# Side-chain preferences of an antibody Fv against a bacteriocin immunity protein

The surface covered by the binder was a largely helical face of a bacteriocin immunity protein from Bacillota. It presented a phenylalanine and a threonine among the long, charged side chains of lysine, arginine and glutamate. The binder was an antibody Fv of 223 residues.

Target sequence: MRNGGQLTSQEFEEIKMLACKAIRASNKKSAEPFIKRLDFMQKTLDIEPYKRNVLAELVSYVSAASGRVSDKEHWIGAVNQSLFKLEPSSEDIGEMI

Starting design: VH: QVQLQESGPGLVKPSETLSLTCTVSGFSVTSHSLHWVRQAPGKGLEWLGVIYTDGDTDYNTPFTSRLTISVDTSKNQFSLKLSSVTAADTAVYYCARFRSSTLDHWGQGTLVTVSS VL: EIVLTQSPDFQSVTPKEKVTITCRASQSVGIYLHWYQQKPDQSPKLLIKHASTLVSGIPSRFSGSGSGTDFTLTINSLEAEDAATYYCQQALLGPLTFGQGTKLEIK

Predicted complex (target, then binder):
Amino acid sequence: MRNGGQLTSQEFEEIKMLACKAIRASNKKSAEPFIKRLDFMQKTLDIEPYKRNVLAELVSYVSAASGRVSDKEHWIGAVNQSLFKLEPSSEDIGEMI
Amino acid sequence: QVQLQESGPGLVKPSETLSLTCTVSGFSVTSHSLHWVRQAPGKGLEWLGVIYTDGDTDYNTPFTSRLTISVDTSKNQFSLKLSSVTAADTAVYYCARFRSSTLDHWGQGTLVTVSS
Amino acid sequence: EIVLTQSPDFQSVTPKEKVTITCRASQSVGIYLHWYQQKPDQSPKLLIKHASTLVSGIPSRFSGSGSGTDFTLTINSLEAEDAATYYCQQALLGPLTFGQGTKLEIK
Repeated sequence: MRNGGQLTSQEFEEIKMLACKAIRASNKKSAEPFIKRLDFMQKTLDIEPYKRNVLAELVSYVSAASGRVSDKEHWIGAVNQSLFKLEPSSEDIGEMI
Repeated sequence: QVQLQESGPGLVKPSETLSLTCTVSGFSVTSHSLHWVRQAPGKGLEWLGVIYTDGDTDYNTPFTSRLTISVDTSKNQFSLKLSSVTAADTAVYYCARFRSSTLDHWGQGTLVTVSS
Repeated sequence: EIVLTQSPDFQSVTPKEKVTITCRASQSVGIYLHWYQQKPDQSPKLLIKHASTLVSGIPSRFSGSGSGTDFTLTINSLEAEDAATYYCQQALLGPLTFGQGTKLEIK
């Protein structure tokens, strides 16, 4: 039997908030608590495999976007694409980071 | 109805491997992360480790060299193996399901005594 | 690792009295702090989730409060059946950690 639910709106909003806080943190060390929480959510949420894979990619992109990096806007773009893919089914238009 | 039940030998000799199985019903072992927790007699709860829905595992630091958690999806079970046991490993062992950020369902626990 | 320290370790309490148990985390856990009750020879039972949300079926005399690092479990009017050991537990991050427990006995 496969695991698989959809993200709840509350779970999605937490993921979005953590991504934002990690990206806006002043350095990678300050971003670390938010990235660790995202990773724990990716491993423990009861969600379908596609969404879990997108969330795993999001964690990687958030890490790449955090701190002072030369290609930060590129990684923020990847983060926003992942957030769009994660958005609960009723949200065709939502604000991204 | 969600249920978890631990099973395995209640007595294990020092230096041998403690082996337990948790049989679950009411949900699939692949749908939630699954945890082992133990409690030595008269002591508090100690988290041992987890197997995630993707089969990855994390173990509490003191146990990283001795602990293996695995899943058998065909039997809807997950298992604990703890090698090289000593009397300090005598405890009640619980399996538990993690859902909504809580350990929401626990087995009844099984006492394992490590004794010569 | 996030360390949880409970207070007191033990308390002997008269029925109908108010009981307060505290849990302090070594770093912020937000609201991801839960309370369990364990009666003798039983597995732990979830009482309060996310610091303050009462689990369905738990009597309303139980309540929880706090966020971040300081948390409180309150039993407003103790019943004899509440004699048990109480644990706080954080679920913000792995490894999951428990407080050392608070044993309540009836006088």

Binder residues carry the prefix H: (heavy chain) or L: (light chain) and are numbered sequentially along each chain; target residues have no prefix. All structures and changes in binding were computed, and none was measured.

In the starting design, H:Y52 lay against K43 and T44, H:F98 against F40 and T44, and H:D56 formed a salt bridge with K43. H:S28 met M1, and H:H32 met D46. L:Y32 packed against and hydrogen-bonded to E14 and R37, while L:L92 engaged R37 and L:L93 rested on K36 and R37. Each variant was made from, and compared with, the best design so far, termed the template.

## 1. Positions H:54 and L:93

With D to N at position H:54 and L to V at position L:93, the predicted affinity improved. H:54, in CDR-H2, made no lasting target contact in either form, and the valine in CDR-L3 kept the leucine's packing against K36 and R37. Elsewhere, H:S28 left M1 and the H:D56 salt bridge to K43 was lost. These contacts did not explain the gain. Both substitutions were carried forward.

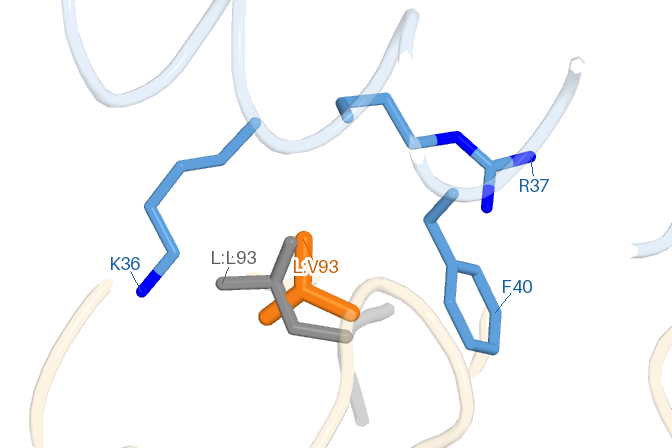
L to V at position L:93, with the old side chain in gray, the new one in orange, and target residues K36, R37 and F40 in blue. Each close-up shows one of several predicted models, with close polar atoms joined by dashes; the discussion ignores those that don't recur across predictions.

## 2. Position L:93

For V to A at position L:93, predicted binding was lower. The alanine gave up the packing against K36 and R37 and only grazed F40. H:Y52 gained contact with F40 and H:D56 recovered its salt bridge, but these did not compensate. A methyl group was probably too short to cover the aliphatic stems of the target's lysine and arginine.

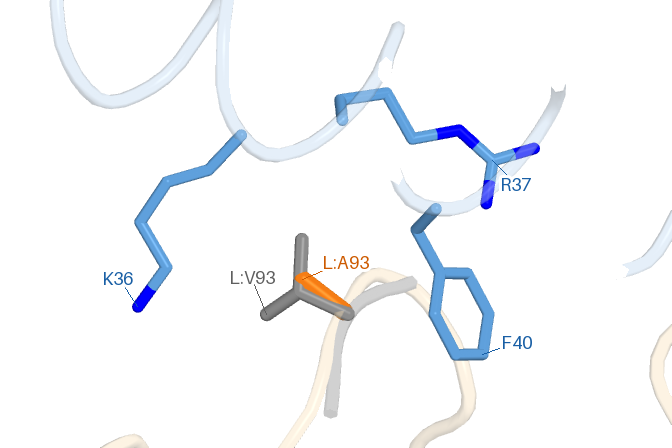
V to A at position L:93, beside target residues K36, R37 and F40.

## 3. Positions H:52 and H:98

Y to K at position H:52, with F to L at position H:98, rendered the binder far less potent in the prediction. In the template, these rings from CDR-H2 and CDR-H3 together covered F40, K43 and T44. The variant could not be placed reliably, so its contacts were unknown. Loss of aromatic surface and a new positive charge near K43 were both plausible causes.

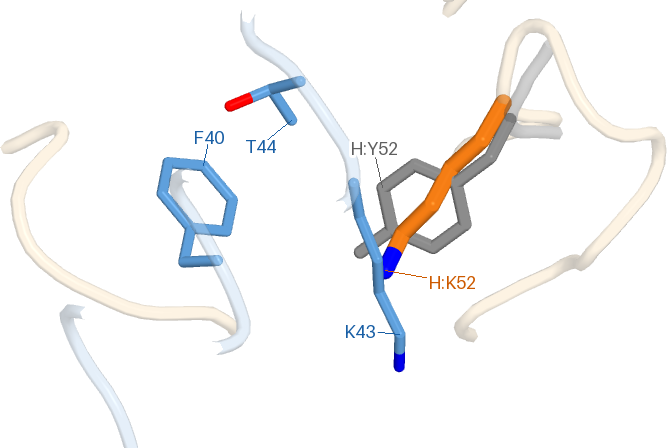
Y to K at position H:52, laid onto the template's pose, with target residues F40, K43 and T44.

## 4. Positions H:31 and L:94

With S to R at position H:31 and G to I at position L:94, the modelled interaction was strongly disfavoured. Both original residues had made only marginal contact. The arginine in CDR-H1 met N3 and formed a salt bridge with D46, and the isoleucine reached F40. However, the pose shifted, and R37 lost its hydrogen bond with L:Y32 and its packing with L:V93. This disturbance may have outweighed the gains, which included a backbone hydrogen bond from L:A91 to R37.

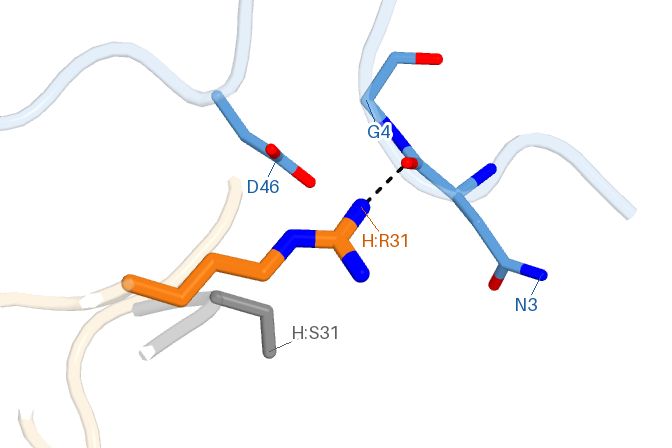
S to R at position H:31, near target residues N3, G4 and D46.

## 5. Positions H:27 and H:33

The variant with F to P at position H:27 and S to F at position H:33 was predicted to perform far worse than the template. The original CDR-H1 residues had only brushed M1 and T44, respectively, and no dependable pose emerged for the variant. Proline may have distorted the loop, or the new ring may have lacked room near T44.

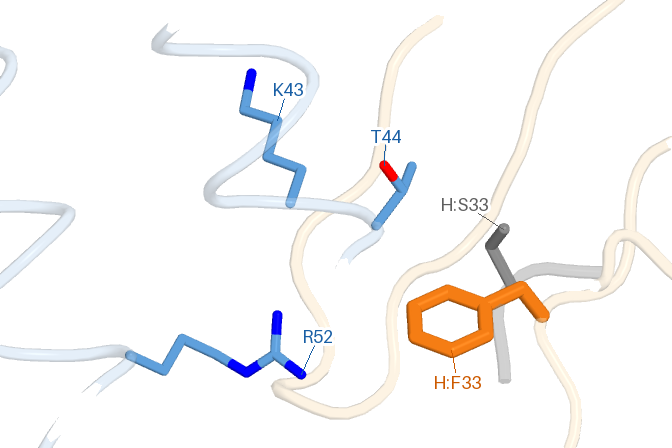
S to F at position H:33, with target residues K43, T44 and R52.

## 6. Position L:91

Computationally, the binder carrying A to Y at position L:91 bound far less favourably than the template. The alanine, in CDR-L3, had lain just within reach of R37 and F40. The variant's placement was uncertain, but the loss belonged to this substitution alone, which suggested that the space could not accommodate a large ring.

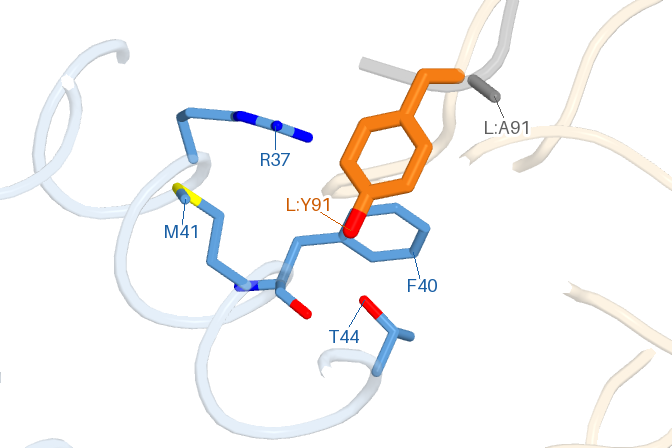
A to Y at position L:91, superimposed on the template's pose, with target residues R37, F40, M41 and T44.

## 7. Positions H:101 and L:96

With S to T at position H:101 and L to F at position L:96, the predicted affinity declined sharply. The CDR-H3 serine had lightly touched R37, and the CDR-L3 leucine F40. Both replacements added bulk, so crowding was possible, although no trustworthy pose was available to show it.

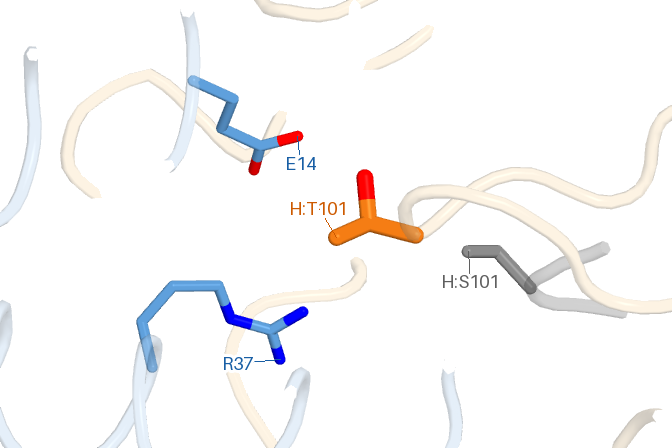
S to T at position H:101, near target residues E14 and R37.

## 8. Positions H:98 and L:32

For F to M at position H:98 with Y to F at position L:32, computed binding was much lower. The complex could not be modelled with confidence. Methionine removed the ring that had rested on F40 and T44, while phenylalanine in CDR-L1 lacked the hydroxyl that presumably bonded to E14 and R37. Either loss could have been responsible.

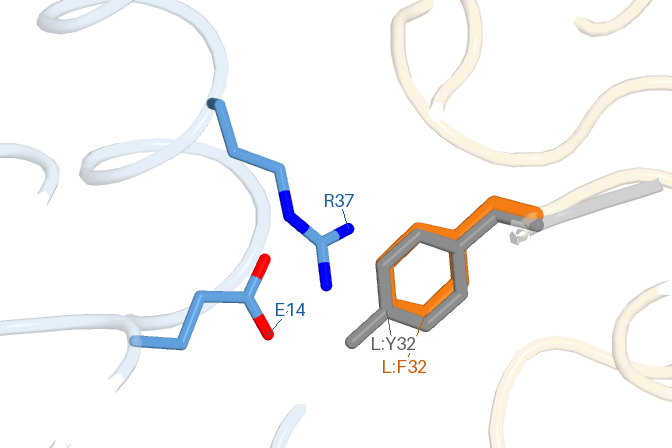
Y to F at position L:32, laid onto the template's pose, with target residues E14 and R37.

## 9. Positions H:53 and L:92

T to K at position H:53, with L to D at position L:92, reduced the binder's predicted potency. The CDR-H2 threonine had skimmed K43 and R52; the lysine hydrogen-bonded to the backbone of L45 but brought a positive charge close to R52. In CDR-L3, the aspartate kept the backbone hydrogen bond to R37 and exchanged packing for a salt bridge. Repulsion, lost packing or both apparently cost more than the new polar contacts returned.

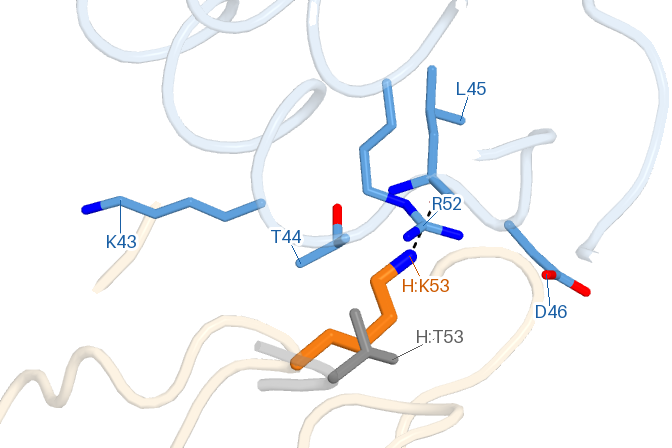
T to K at position H:53, with target residues K43, L45 and R52.

## 10. Position L:92

With L to F at position L:92, the modelled interaction was favoured. Like the leucine, the phenylalanine lay against R37 and hydrogen-bonded to it through the backbone. Elsewhere, the backbone of H:S100 gained a hydrogen bond to D46. An aromatic face can pair well with the flat, charged end of arginine, which may have accounted for the gain. This variant became the template.

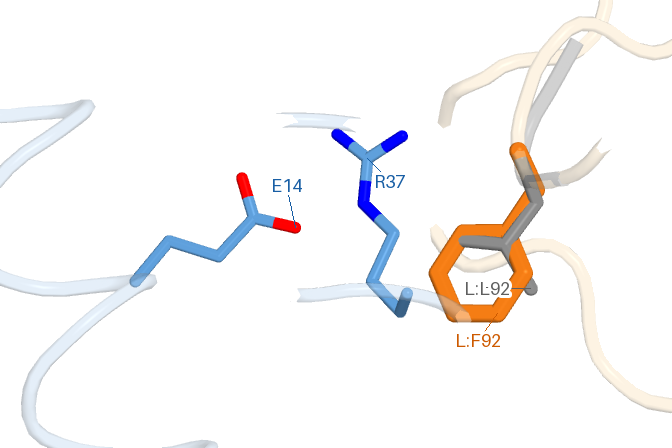
L to F at position L:92, beside target residues E14 and R37.

## 11. Positions H:52 and H:100

The variant with Y to D at position H:52 and S to R at position H:100 performed far worse than the template in the prediction. The aspartate still lay against K43 but lost T44, and the arginine in CDR-H3 gave up the serine's backbone hydrogen bond to D46. H:T53 gained a hydrogen bond to R52, while a template salt bridge between H:D58 and K43 disappeared. A short acidic side chain seemed a poor replacement for the ring, although its effect was not isolated.

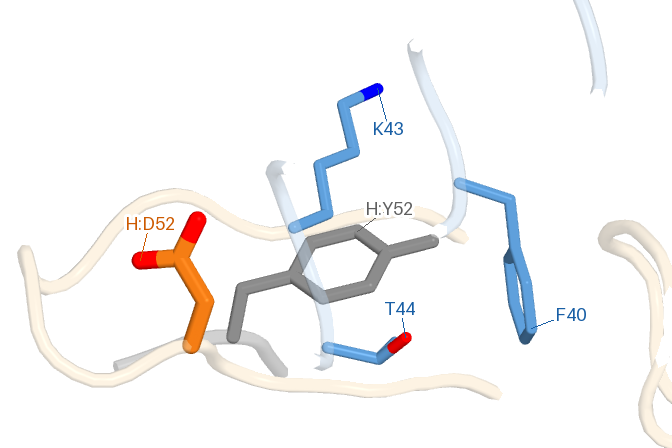
Y to D at position H:52, with target residues F40, K43 and T44.

## 12. Positions L:93 and L:94

Computationally, the binder carrying V to L at position L:93 and G to Q at position L:94 bound less favourably than the template. The leucine kept K36 but lost R37, and the glutamine settled against F40, which glycine had scarcely reached. The H:D58 salt bridge to K43 was also lost. Added contact with F40 apparently did not offset these losses.

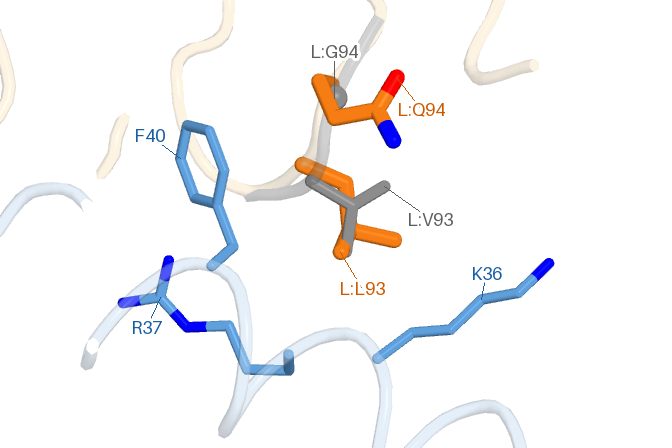
V to L at position L:93 and G to Q at position L:94, with target residues K36, R37 and F40.

## 13. Positions H:52 and H:99

With Y to P at position H:52 and R to K at position H:99, the predicted affinity fell steeply. Proline retained K43 but not T44, and H:T53 again bonded to R52. In CDR-H3, the arginine had grazed N3 and D46, and the lysine grazed only D46. The resemblance to variant 11 pointed to the missing tyrosine, without excluding a cost at H:99.

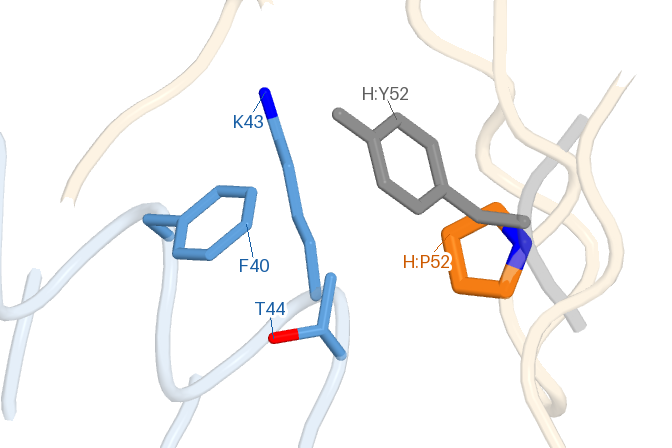
Y to P at position H:52, near target residues F40, K43 and T44.

## 14. Positions L:92 and L:93

For F to D at position L:92 with V to W at position L:93, predicted binding was far lower. The template residues had together covered K36 and R37, whereas the variant had no reliable placement. Aspartate removed the ring beside R37, and tryptophan may have been too large for the valine's site.

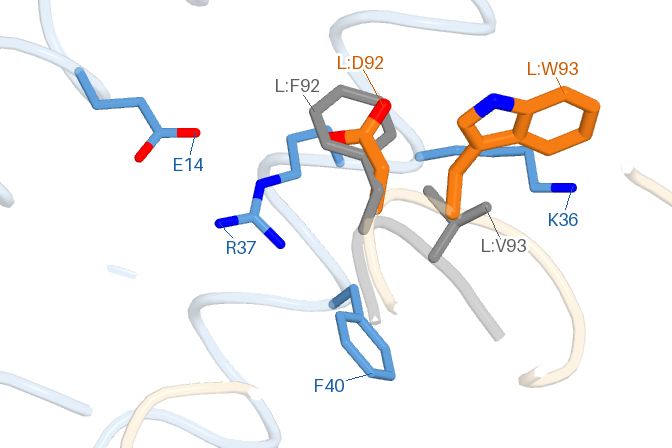
F to D at position L:92 and V to W at position L:93, laid onto the template's pose, with target residues E14, K36, R37 and F40.

## 15. Positions H:52 and L:94

Y to L at position H:52, with G to N at position L:94, was predicted to leave the binder far less potent. The tyrosine had covered K43 and T44, and the glycine had bordered K36 and F40. The new pose was too uncertain to interpret, but the result fitted a need for more than hydrophobicity at H:52. The asparagine may also have contributed.

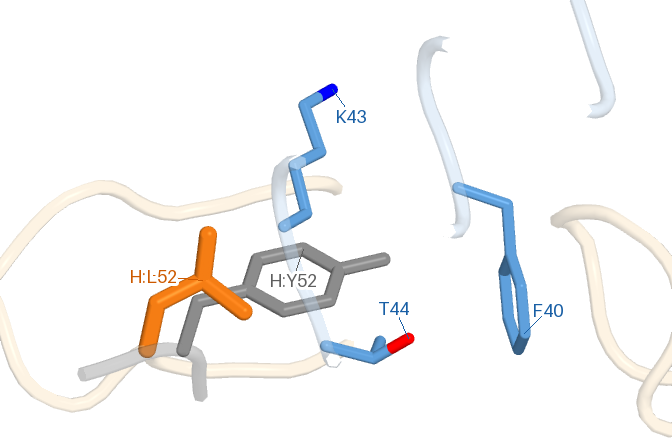
Y to L at position H:52, beside target residues F40, K43 and T44.

## 16. Positions L:92 and L:93

With F to I at position L:92 and V to L at position L:93, the modelled interaction was disfavoured. Both positions kept their contacts, L:92 with R37 and L:93 with K36 and R37, although H:D58 lost its salt bridge to K43. The local contacts therefore explained little, but the outcome agreed with the preference for a ring at L:92 inferred from variant 10.

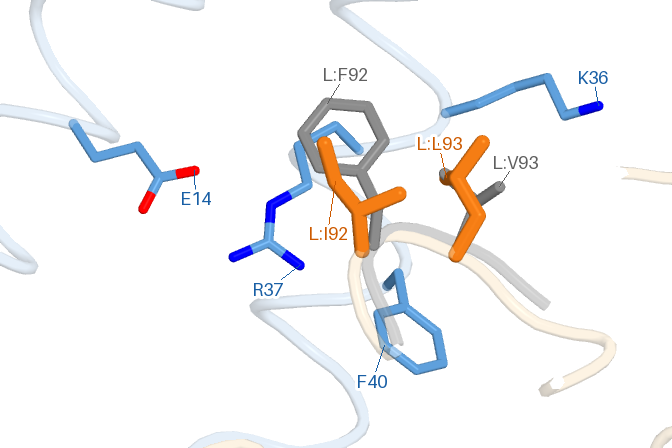
F to I at position L:92 and V to L at position L:93, with target residues E14, K36, R37 and F40.

## 17. Positions L:92 and L:94

The variant with F to Y at position L:92 and G to P at position L:94 was predicted to perform better than the template. Tyrosine preserved the packing and backbone hydrogen bond to R37. Where glycine had made only glancing contact, proline packed against K36 and F40 and formed a backbone hydrogen bond to K36. H:Y52 also reached F40, and H:D56 replaced H:D58 in the salt bridge with K43. Proline may have held the loop in a suitable shape, but its share could not be separated from the tyrosine's. Both substitutions were kept.

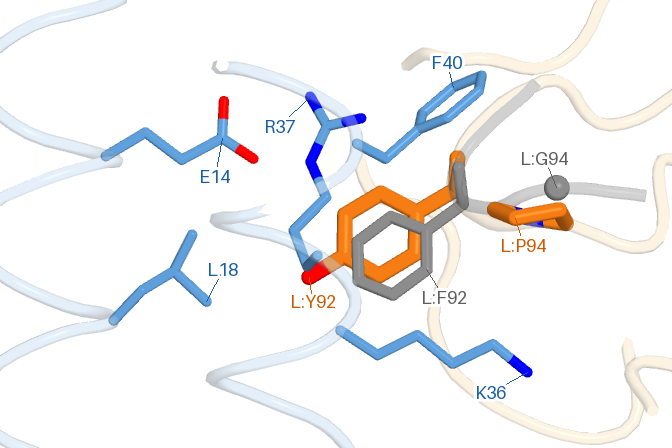
F to Y at position L:92 and G to P at position L:94, with target residues E14, L18, K36, R37 and F40.

## The resulting design and the target's preferences

Variant 17 was the best design overall, with a confidently modelled interface and predicted binding far better than that of the start. It carried D to N at position H:54, L to Y at position L:92, L to V at position L:93 and G to P at position L:94.

Final design: VH: QVQLQESGPGLVKPSETLSLTCTVSGFSVTSHSLHWVRQAPGKGLEWLGVIYTNGDTDYNTPFTSRLTISVDTSKNQFSLKLSSVTAADTAVYYCARFRSSTLDHWGQGTLVTVSS VL: EIVLTQSPDFQSVTPKEKVTITCRASQSVGIYLHWYQQKPDQSPKLLIKHASTLVSGIPSRFSGSGSGTDFTLTINSLEAEDAATYYCQQAYVPPLTFGQGTKLEIK

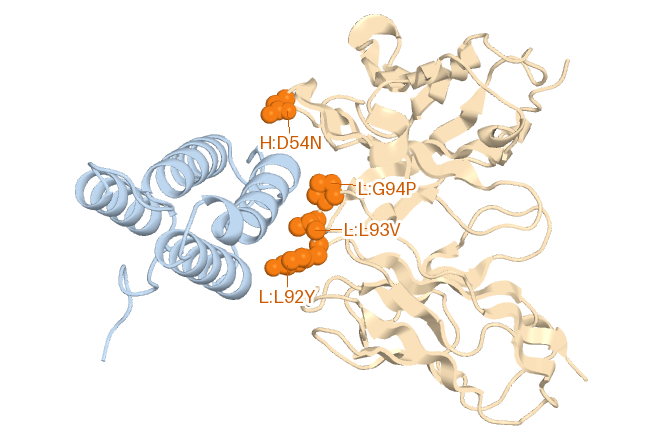
The whole final complex, with the target in pale blue, the binder in pale orange, and side chains that differ from the start as orange spheres.

The predictions favoured aromatic and compact nonpolar side chains over much of this charged face. Around R37, they favoured a ring at L:92, with valine preferred to alanine at L:93, while the retained L:Y32 hydrogen-bonded to both E14 and R37. Proline at L:94 covered K36 and F40, although it was tested only alongside L:Y92. H:Y52 and H:F98 carried the packing against F40 and T44, supported by L:L96 on F40 and by the acidic H:D56 on K43. Every variant that replaced H:Y52, H:F98 or L:Y32 had far weaker predicted binding, though each also carried a second substitution.

The clearest features to avoid were a large ring at L:91 and a side chain as short as alanine at L:93. Paired substitutions argued more tentatively against aspartate at L:92, tryptophan at L:93, positive charge near R52, and added bulk at H:33, H:101 or L:96. New salt bridges were no guarantee of improvement: the predictions favoured designs that kept close packing across K36, R37, F40, K43 and T44.